# Side-chain requirements of a minibinder against a bacterial ATP-dependent zinc protease

The target was a bacterial protein annotated as an ATP-dependent zinc protease, and the sequence used may represent a single domain of it. The binding site lay mainly on β-strands and an adjoining loop, which the 65-residue minibinder faced with its first and third helices.

Target sequence: MGKGESVRPTVGWREWVSLPDIGIDRIKGKIDTGARTSALHAVDLHQYFDEGVLRIRFRVYPVQRDSTSHLTCDAEVIDERSVKISAGVAEVRPVIRTNLCLGASCWPIDLTLTDRASMGFRLLLGRRALQRRVLVDPSRSFLSLDPTS

Starting binder: NREEREAAQIFNLAELIKEAKEAEGEEKRQKVNAILAIIEKDLETMPAYRETLEQMQSFLKRLLQ

Here is the predicted structure of the unmutated complex.
Amino acid sequence: MGKGESVRPTVGWREWVSLPDIGIDRIKGKIDTGARTSALHAVDLHQYFDEGVLRIRFRVYPVQRDSTSHLTCDAEVIDERSVKISAGVAEVRPVIRTNLCLGASCWPIDLTLTDRASMGFRLLLGRRALQRRVLVDPSRSFLSLDPTS
Amino acid sequence: NREEREAAQIFNLAELIKEAKEAEGEEKRQKVNAILAIIEKDLETMPAYRETLEQMQSFLKRLLQ
């Protein structure tokens, strides 16, 4: 790693982030270095084809434990990935590419959409989203500026 | 498995349509007609994707107009 490439902010194992291209201005994300690919918990997934583009409409509940507030989102499907969910069973998940804003920086990430919930988190940020962008302190939380503050 | 193969086929069709949309002239017509032939077969073999395949078909026919 070059000297100029070592300027990476330290983040905690969980952070408040935004996904502005799909209209999510604040969501709690877990830094999940055990996963290669990021995932967003979304429900009512509806894939469709419109004007030459494969798209997906979906709902996200960005406020934990609040099942009455939701956002309806829409994005281009750029890929599909098979993910094993149990022995001998696979699920195909659509992938979108969208900007993640974390702290002072924003950059595009690939994000699988899944209706399988993760405890306490709608958003899991994997190694591909974070590589060469941040350093993670597993003993700390919410080190980065809250996007709505 | 079948679900994986069908999903991959839908994505592949979307990529082919993107290429056809960006092509011009005779190349566009050839690409569109080739994709339409594939879709006719897929409508018989992948009924779970009927709506998406019909949307693709409709779009492709408009590209020829």

All structures were models, and the effects on binding were calculated from them without experimental testing. Each mutant was built from, and compared with, the best design up to that point, termed the parent.

## 1. Glu4Ile, Lys18Arg and Phe59Tyr

In helix 1, binder Glu4 hydrogen-bonded to target Ser82 and lay against Val92, while Lys18 had no stable partner. In helix 3, Phe59 rested on target Phe49, Glu51 and Gly52.

The mutations were predicted to be tolerated, without gain, and the parent was retained. Ile4 packed against target Ser82 and Val92, Arg18 grazed Glu76, and Tyr59 preserved the ring's contacts. Nonpolar packing may have offset the lost hydrogen bond.

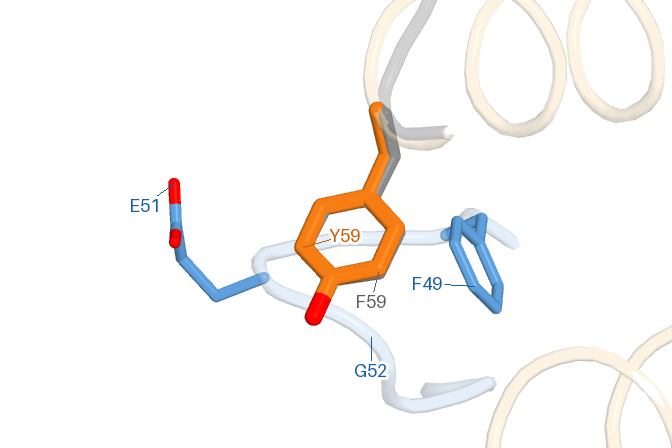
Binder Phe59Tyr beside target Phe49, Glu51 and Gly52, with the old side chain gray, the new one orange and target residues blue. Only one of the repeated predictions is pictured each time, with dashes for its possible hydrogen bonds; some don't hold up in repeat predictions, and the text doesn't count them.

## 2. Gln55Phe and Met56Val

These helix 3 neighbors both touched target Phe49, and Gln55 also hydrogen-bonded to its backbone.

The calculation strongly disfavored the pair, which was discarded. No reliable binding arrangement emerged. Phenylalanine cannot form that hydrogen bond and valine lacks methionine's reach, so either loss could have contributed.

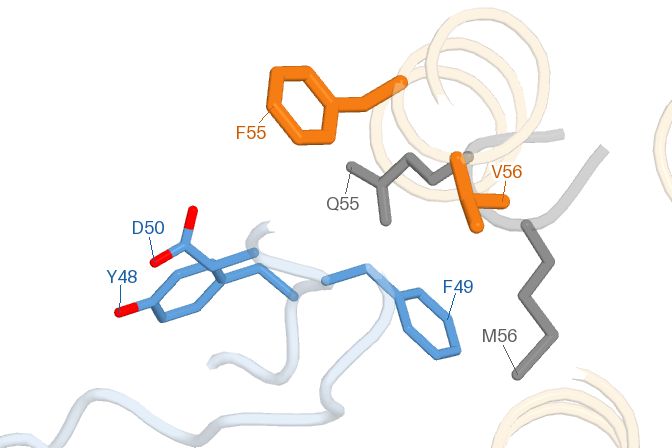
Binder Gln55Phe and Met56Val with target Tyr48, Phe49 and Asp50.

## 3. Phe11Met, Gln55Val and Arg62Tyr

Binder Phe11, in helix 1, covered target Ile78, Asp79 and Glu80. In helix 3, Gln55 engaged target Phe49, and Arg62 formed a salt bridge with target Glu51.

This combination was predicted to be damaging and was dropped. The binder docked differently: Met11 met target Ser82, Val83, Lys84 and Ala90; Val55 met Gln47 and Val92; and Tyr62 met Phe49, Val53 and Leu54 while hydrogen-bonding to Glu76. These contacts apparently did not compensate for the original arrangement.

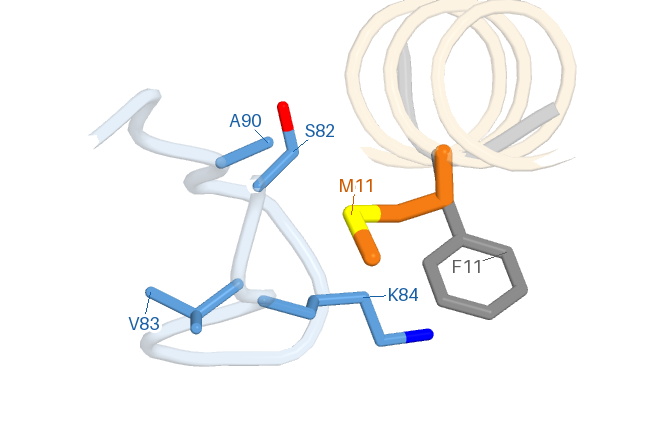
Binder Phe11Met with target Ser82, Val83, Lys84 and Ala90, the parent superposed on the mutant's pose.

## 4. Glu51Leu and Phe59Ile

Within helix 3, the binder's Glu51 only brushed target His46, whereas Phe59 lay across target Phe49 and the adjacent loop.

The mutant was heavily disfavored by the calculation and set aside. Its placement was uncertain. Branched isoleucine may have substituted poorly for a flat ring, although Glu51Leu could have shared responsibility.

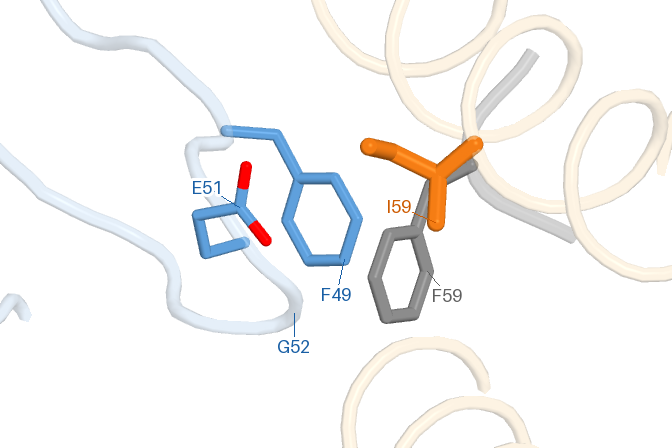
Binder Phe59Ile with target Phe49, Glu51 and Gly52.

## 5. Ala8Arg, Thr52Leu and Gln55Trp

Binder Ala8, in helix 1, lightly touched target Glu80. In helix 3, Thr52 skimmed target Gln47, Phe49 and Leu54, and Gln55 bonded to the Phe49 backbone.

The calculation was essentially indifferent to these mutations, so the parent stood. Arg8 found no lasting partner, but Leu52 and Trp55 both packed against target Tyr48 and Phe49, with Leu52 also reaching Leu54. Added hydrophobic contact plausibly balanced the missing hydrogen bond.

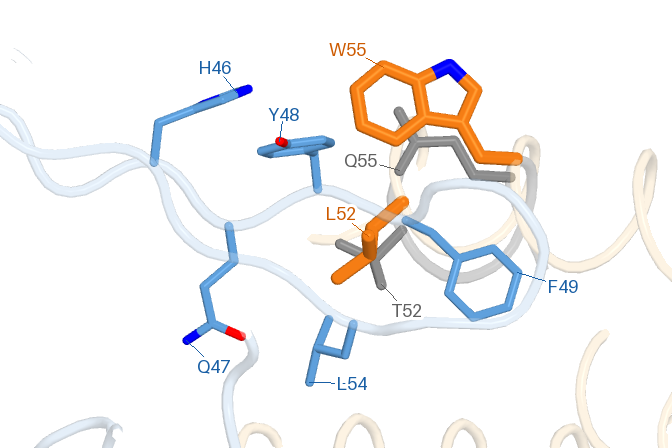
Binder Thr52Leu and Gln55Trp with target His46, Gln47, Tyr48, Phe49 and Leu54.

## 6. Glu4Lys and Phe59Leu

These mutations lay at opposite ends of the interface, where binder Glu4 contacted target Ser82 and Val92, and Phe59 contacted Phe49, Glu51 and Gly52.

Disfavored by the calculation, the mutant was not kept. Lys4 formed a salt bridge with target Glu91, and the binder's Ala7 backbone hydrogen-bonded to target Gln47. However, Leu59 retained only target Phe49, binder Phe11 left target Ile78, and Gln55 lost its hydrogen bond. The new polar contacts seemed to come at the expense of the wider fit.

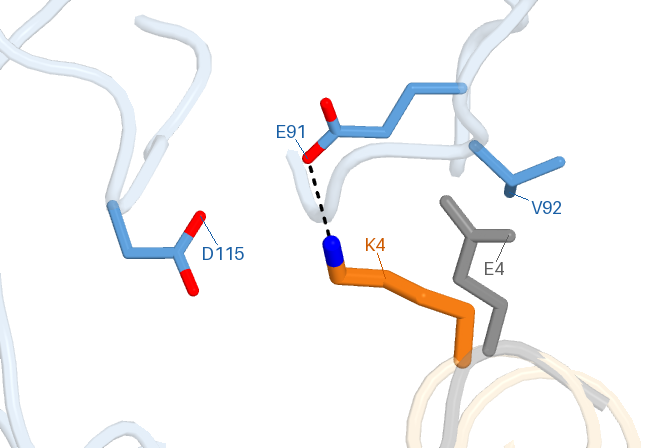
Binder Glu4Lys with target Glu91, Val92 and Asp115, the parent overlaid on the mutant's pose.

## 7. Ala14Lys, Ile17Val and Arg62Asn

In helix 1, Ala14 sat against target Leu54 and Ile17 against target Phe49. Binder Arg62 paired with target Glu51.

All three together were predicted to be tolerated, leaving the parent in place. Lys14 and Val17 kept the same partners, probably because both offered aliphatic surface. Asn62 made no persistent contact, suggesting that the salt bridge was dispensable here.

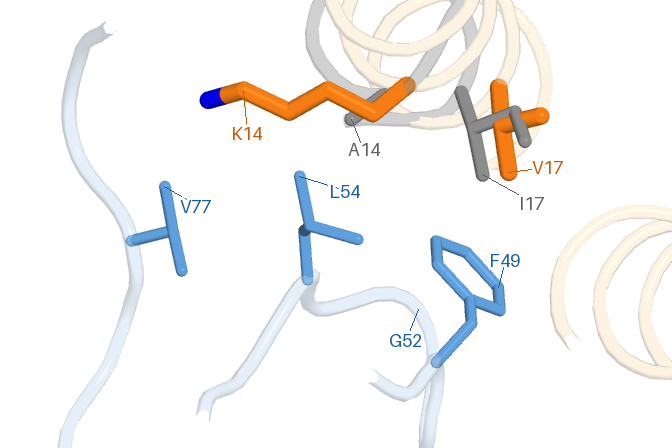
Binder Ala14Lys and Ile17Val with target Phe49, Gly52, Leu54 and Val77.

## 8. Glu4Leu, Gln55Leu and Met56Trp

Binder Glu4 had contacted target Ser82 and Val92, while Gln55 and Met56 had shared target Phe49.

The set was predicted to be severely damaging and was abandoned. No dependable complex was obtained. Since mutant 5 had tolerated losing Gln55, suspicion fell on replacing flexible Met56, as in mutant 2, though this was never tested alone.

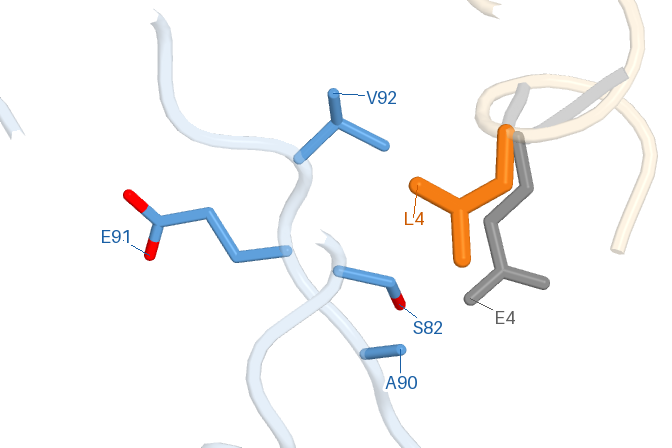
Binder Glu4Leu with target Ser82, Ala90, Glu91 and Val92, the mutant placed on the parent's pose.

## 9. Asn1Tyr and Phe11His

The binder's terminal Asn1 had no regular partner, and Phe11 spanned target Ile78, Asp79 and Glu80.

The calculation disfavored this mutant, and the parent remained. Tyr1 also stayed free, while His11 touched target Asp79 and Glu80 but not Ile78. Partly burying a more polar ring may have been costly.

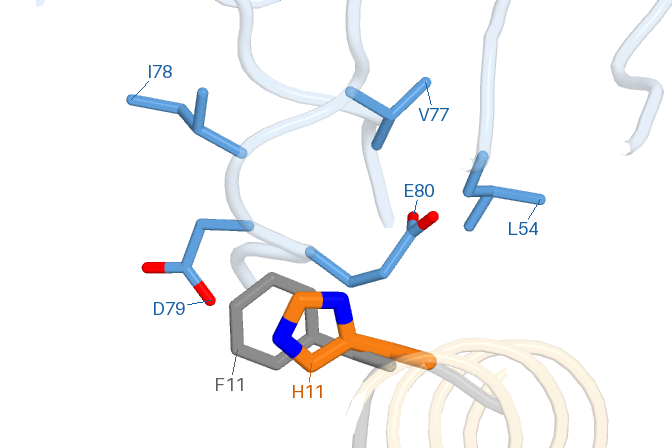
Binder Phe11His with target Leu54, Val77, Ile78, Asp79 and Glu80.

## 10. Glu4Ala, Glu51Gln and Phe59Leu

Binder Glu4 bonded to target Ser82, binder Glu51 grazed target His46, and Phe59 covered target Phe49 and its neighboring loop.

These mutations were predicted to be damaging and were not adopted. The binder could not be positioned with confidence. Truncating residue 4 and removing the ring at 59 may have weakened both ends of the interface.

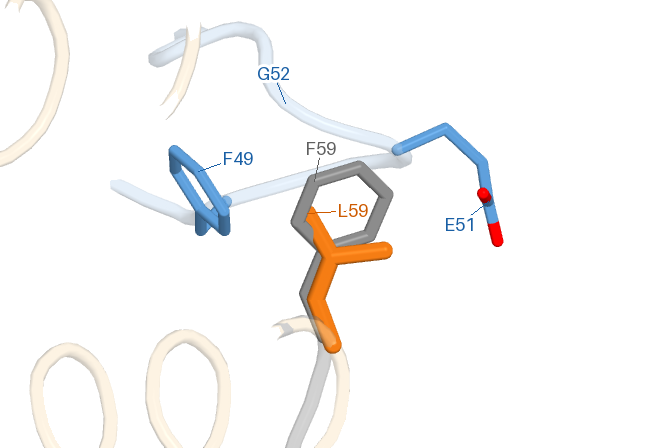
Binder Phe59Leu with target Phe49, Glu51 and Gly52.

## 11. Asn1Ser, Ile17Glu and Lys21Tyr

Binder Asn1 lacked steady contacts. Along helix 1, Ile17 leaned on target Phe49, and Lys21 just reached target Glu51.

The calculation disfavored the mutant by a wide margin, and it was rejected. Its binding mode was unresolved. Valine had been tolerated at 17, so placing a carboxylate against hydrophobic target Phe49 was a likely, though unisolated, cause.

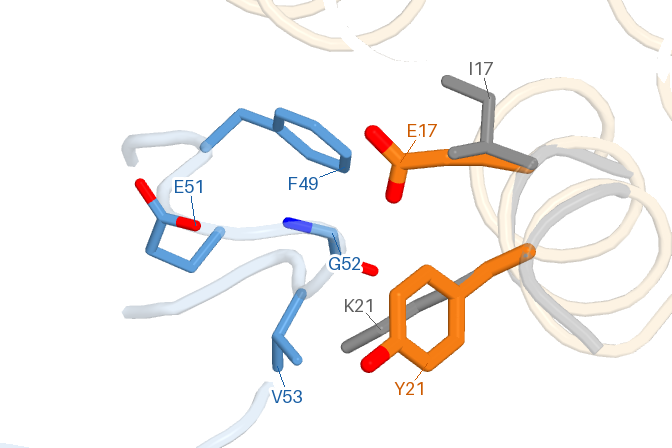
Binder Ile17Glu and Lys21Tyr with target Phe49, Glu51, Gly52 and Val53, the mutant superposed on the parent's pose.

## 12. Thr52Ala and Phe59Asn

Both binder residues bordered target Phe49, Thr52 loosely and Phe59 closely.

The pair was predicted to be highly damaging, so the parent was unchanged. Modeling gave no trustworthy arrangement. Both replacements were smaller and presumably left the target's aromatic surface poorly covered.

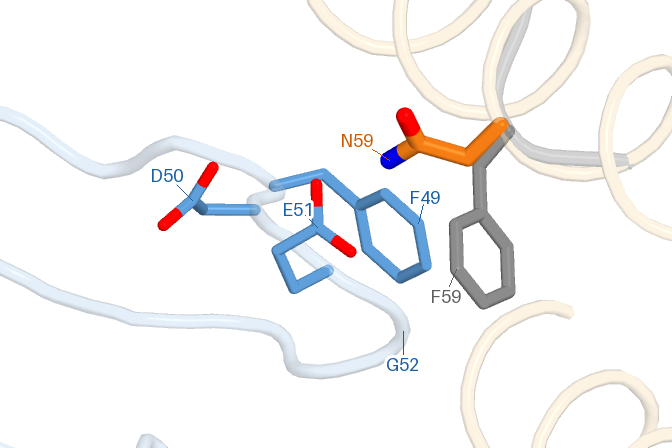
Binder Thr52Ala's partner mutation, Phe59Asn, with target Phe49, Asp50, Glu51 and Gly52, the mutant overlaid on the parent's pose.

## 13. Phe11Val and Glu15Arg

Binder Phe11 lay on target Ile78, Asp79 and Glu80, while Glu15, one helical turn away, had no consistent contact.

This mutant was strongly favored by the calculation and became the parent. Val11 kept target Asp79 and Glu80, binder Ala7 gained packing against Glu80, and Arg15 remained unpaired. His11 had also relinquished target Ile78, so that loss did not distinguish the outcomes. Compact, nonpolar valine may have let helix 1 settle closer, and arginine may have complemented the acidic surface from a distance; their contributions were not separated.

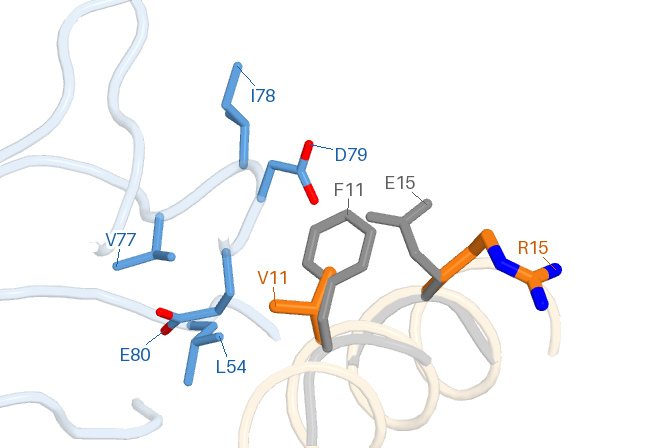
Binder Phe11Val and Glu15Arg with target Leu54, Val77, Ile78, Asp79 and Glu80.

## 14. Glu4Ile, Thr52Ile and Phe59Tyr

In the new parent, Glu4 still engaged target Ser82 and Val92, Thr52 brushed Gln47, Tyr48, Phe49 and Leu54, and Phe59 covered Phe49, Glu51 and Gly52.

The combination was predicted to be advantageous and was carried forward. Ile4 packed against target Glu80, Arg81, Ser82 and Val92, Ile52 against Gln47 and Tyr48, and Tyr59 against its predecessor's partners. Broader nonpolar packing probably helped. Because mutant 1 had included Ile4 and Tyr59 without benefit, the gain may have depended on Ile52 or the altered parent.

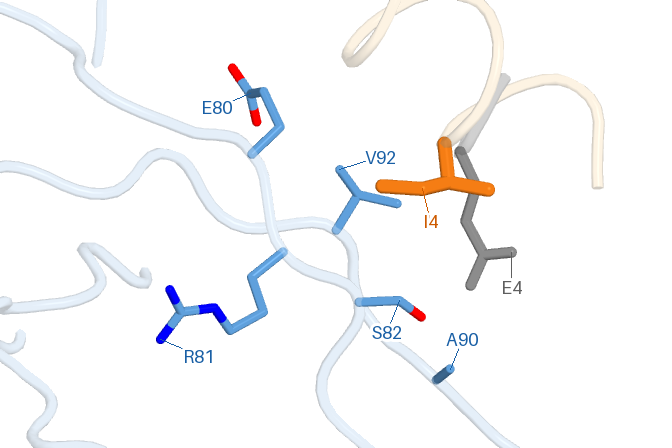
Binder Glu4Ile with target Glu80, Arg81, Ser82, Ala90 and Val92.

## 15. Lys21Arg and Ile52Lys

Binder Lys21 made marginal contact with target Glu51, and Ile52 rested on target Gln47 and Tyr48.

The calculation sharply disfavored these mutations, and neither was retained. Arg21 hydrogen-bonded to the target's Glu51 backbone, but Lys52 only grazed target Gln47, Phe49 and Leu54, and binder Gln55 lost its hydrogen bond. A charge beside this hydrophobic patch probably unseated helix 3.

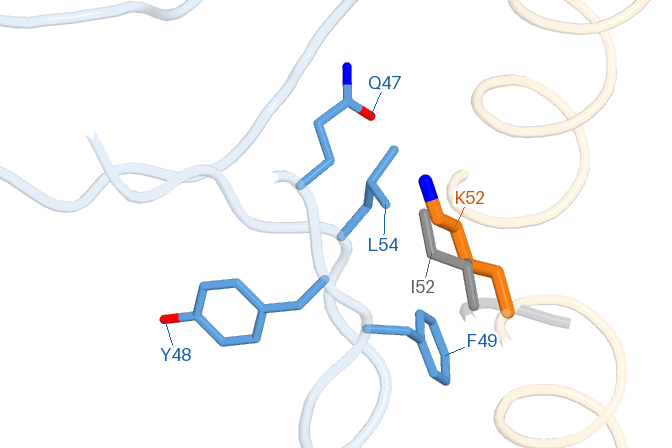
Binder Ile52Lys with target Gln47, Tyr48, Phe49 and Leu54.

## 16. Glu3Leu and Lys18Arg

In this parent's first helix, Glu3 packed against target Val92, and Lys18 formed a salt bridge with target Glu76.

The mutant was predicted to be damaging and did not replace the parent. Arg18 maintained the salt bridge, but Leu3 scarcely reached target Val92, and binder Ile4 lost target Glu80 and Arg81. Loosened packing at the helix's start was the likelier explanation.

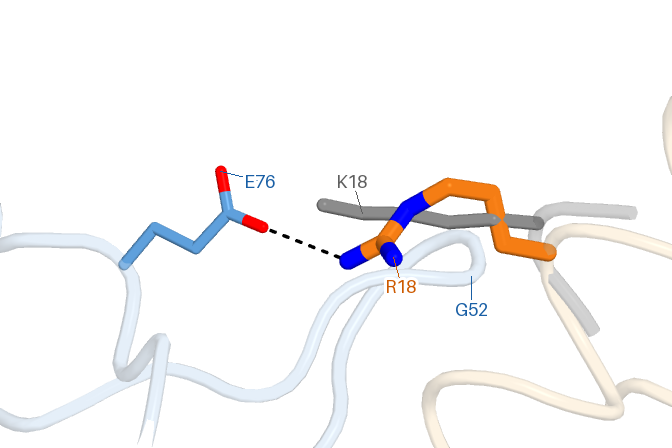
Binder Lys18Arg with target Gly52 and Glu76.

## The resulting design and the target's preferences

Mutant 14 was the best design, combining Glu4Ile, Phe11Val, Glu15Arg, Thr52Ile and Phe59Tyr. Its interface was confidently modeled, and the calculation strongly favored it over the starting binder.

Final binder: NREIREAAQIVNLARLIKEAKEAEGEEKRQKVNAILAIIEKDLETMPAYREILEQMQSYLKRLLQ

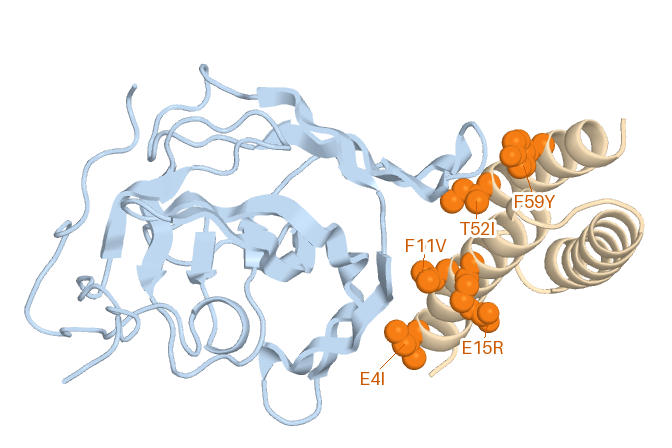
The final complex, with the target pale blue, the binder pale orange and side chains differing from the start as orange spheres.

The predictions favored nonpolar coverage of target Phe49 by an aliphatic residue at binder position 17, methionine at 56 and phenylalanine or tyrosine at 59. Gln55 added a backbone hydrogen bond, although tryptophan was tolerated alongside Leu52. Position 52 suited isoleucine or leucine near target Tyr48, while binder Ile10 and Ala14 covered target Leu54. Along the strand bearing target Glu80, the preferred design placed isoleucine at 4 and compact valine at 11, with Glu3 against target Val92 and Arg15 unpaired.

Salt bridges from binder Lys18 and Arg62 to target Glu76 and Glu51 completed the interface, though the latter appeared optional. With the caveat that mutations were always assessed in groups, the predictions argued against charge at binder positions 17 or 52, histidine at 11, replacing Met56, removing the ring at 59, and trading established packing for new polar contacts.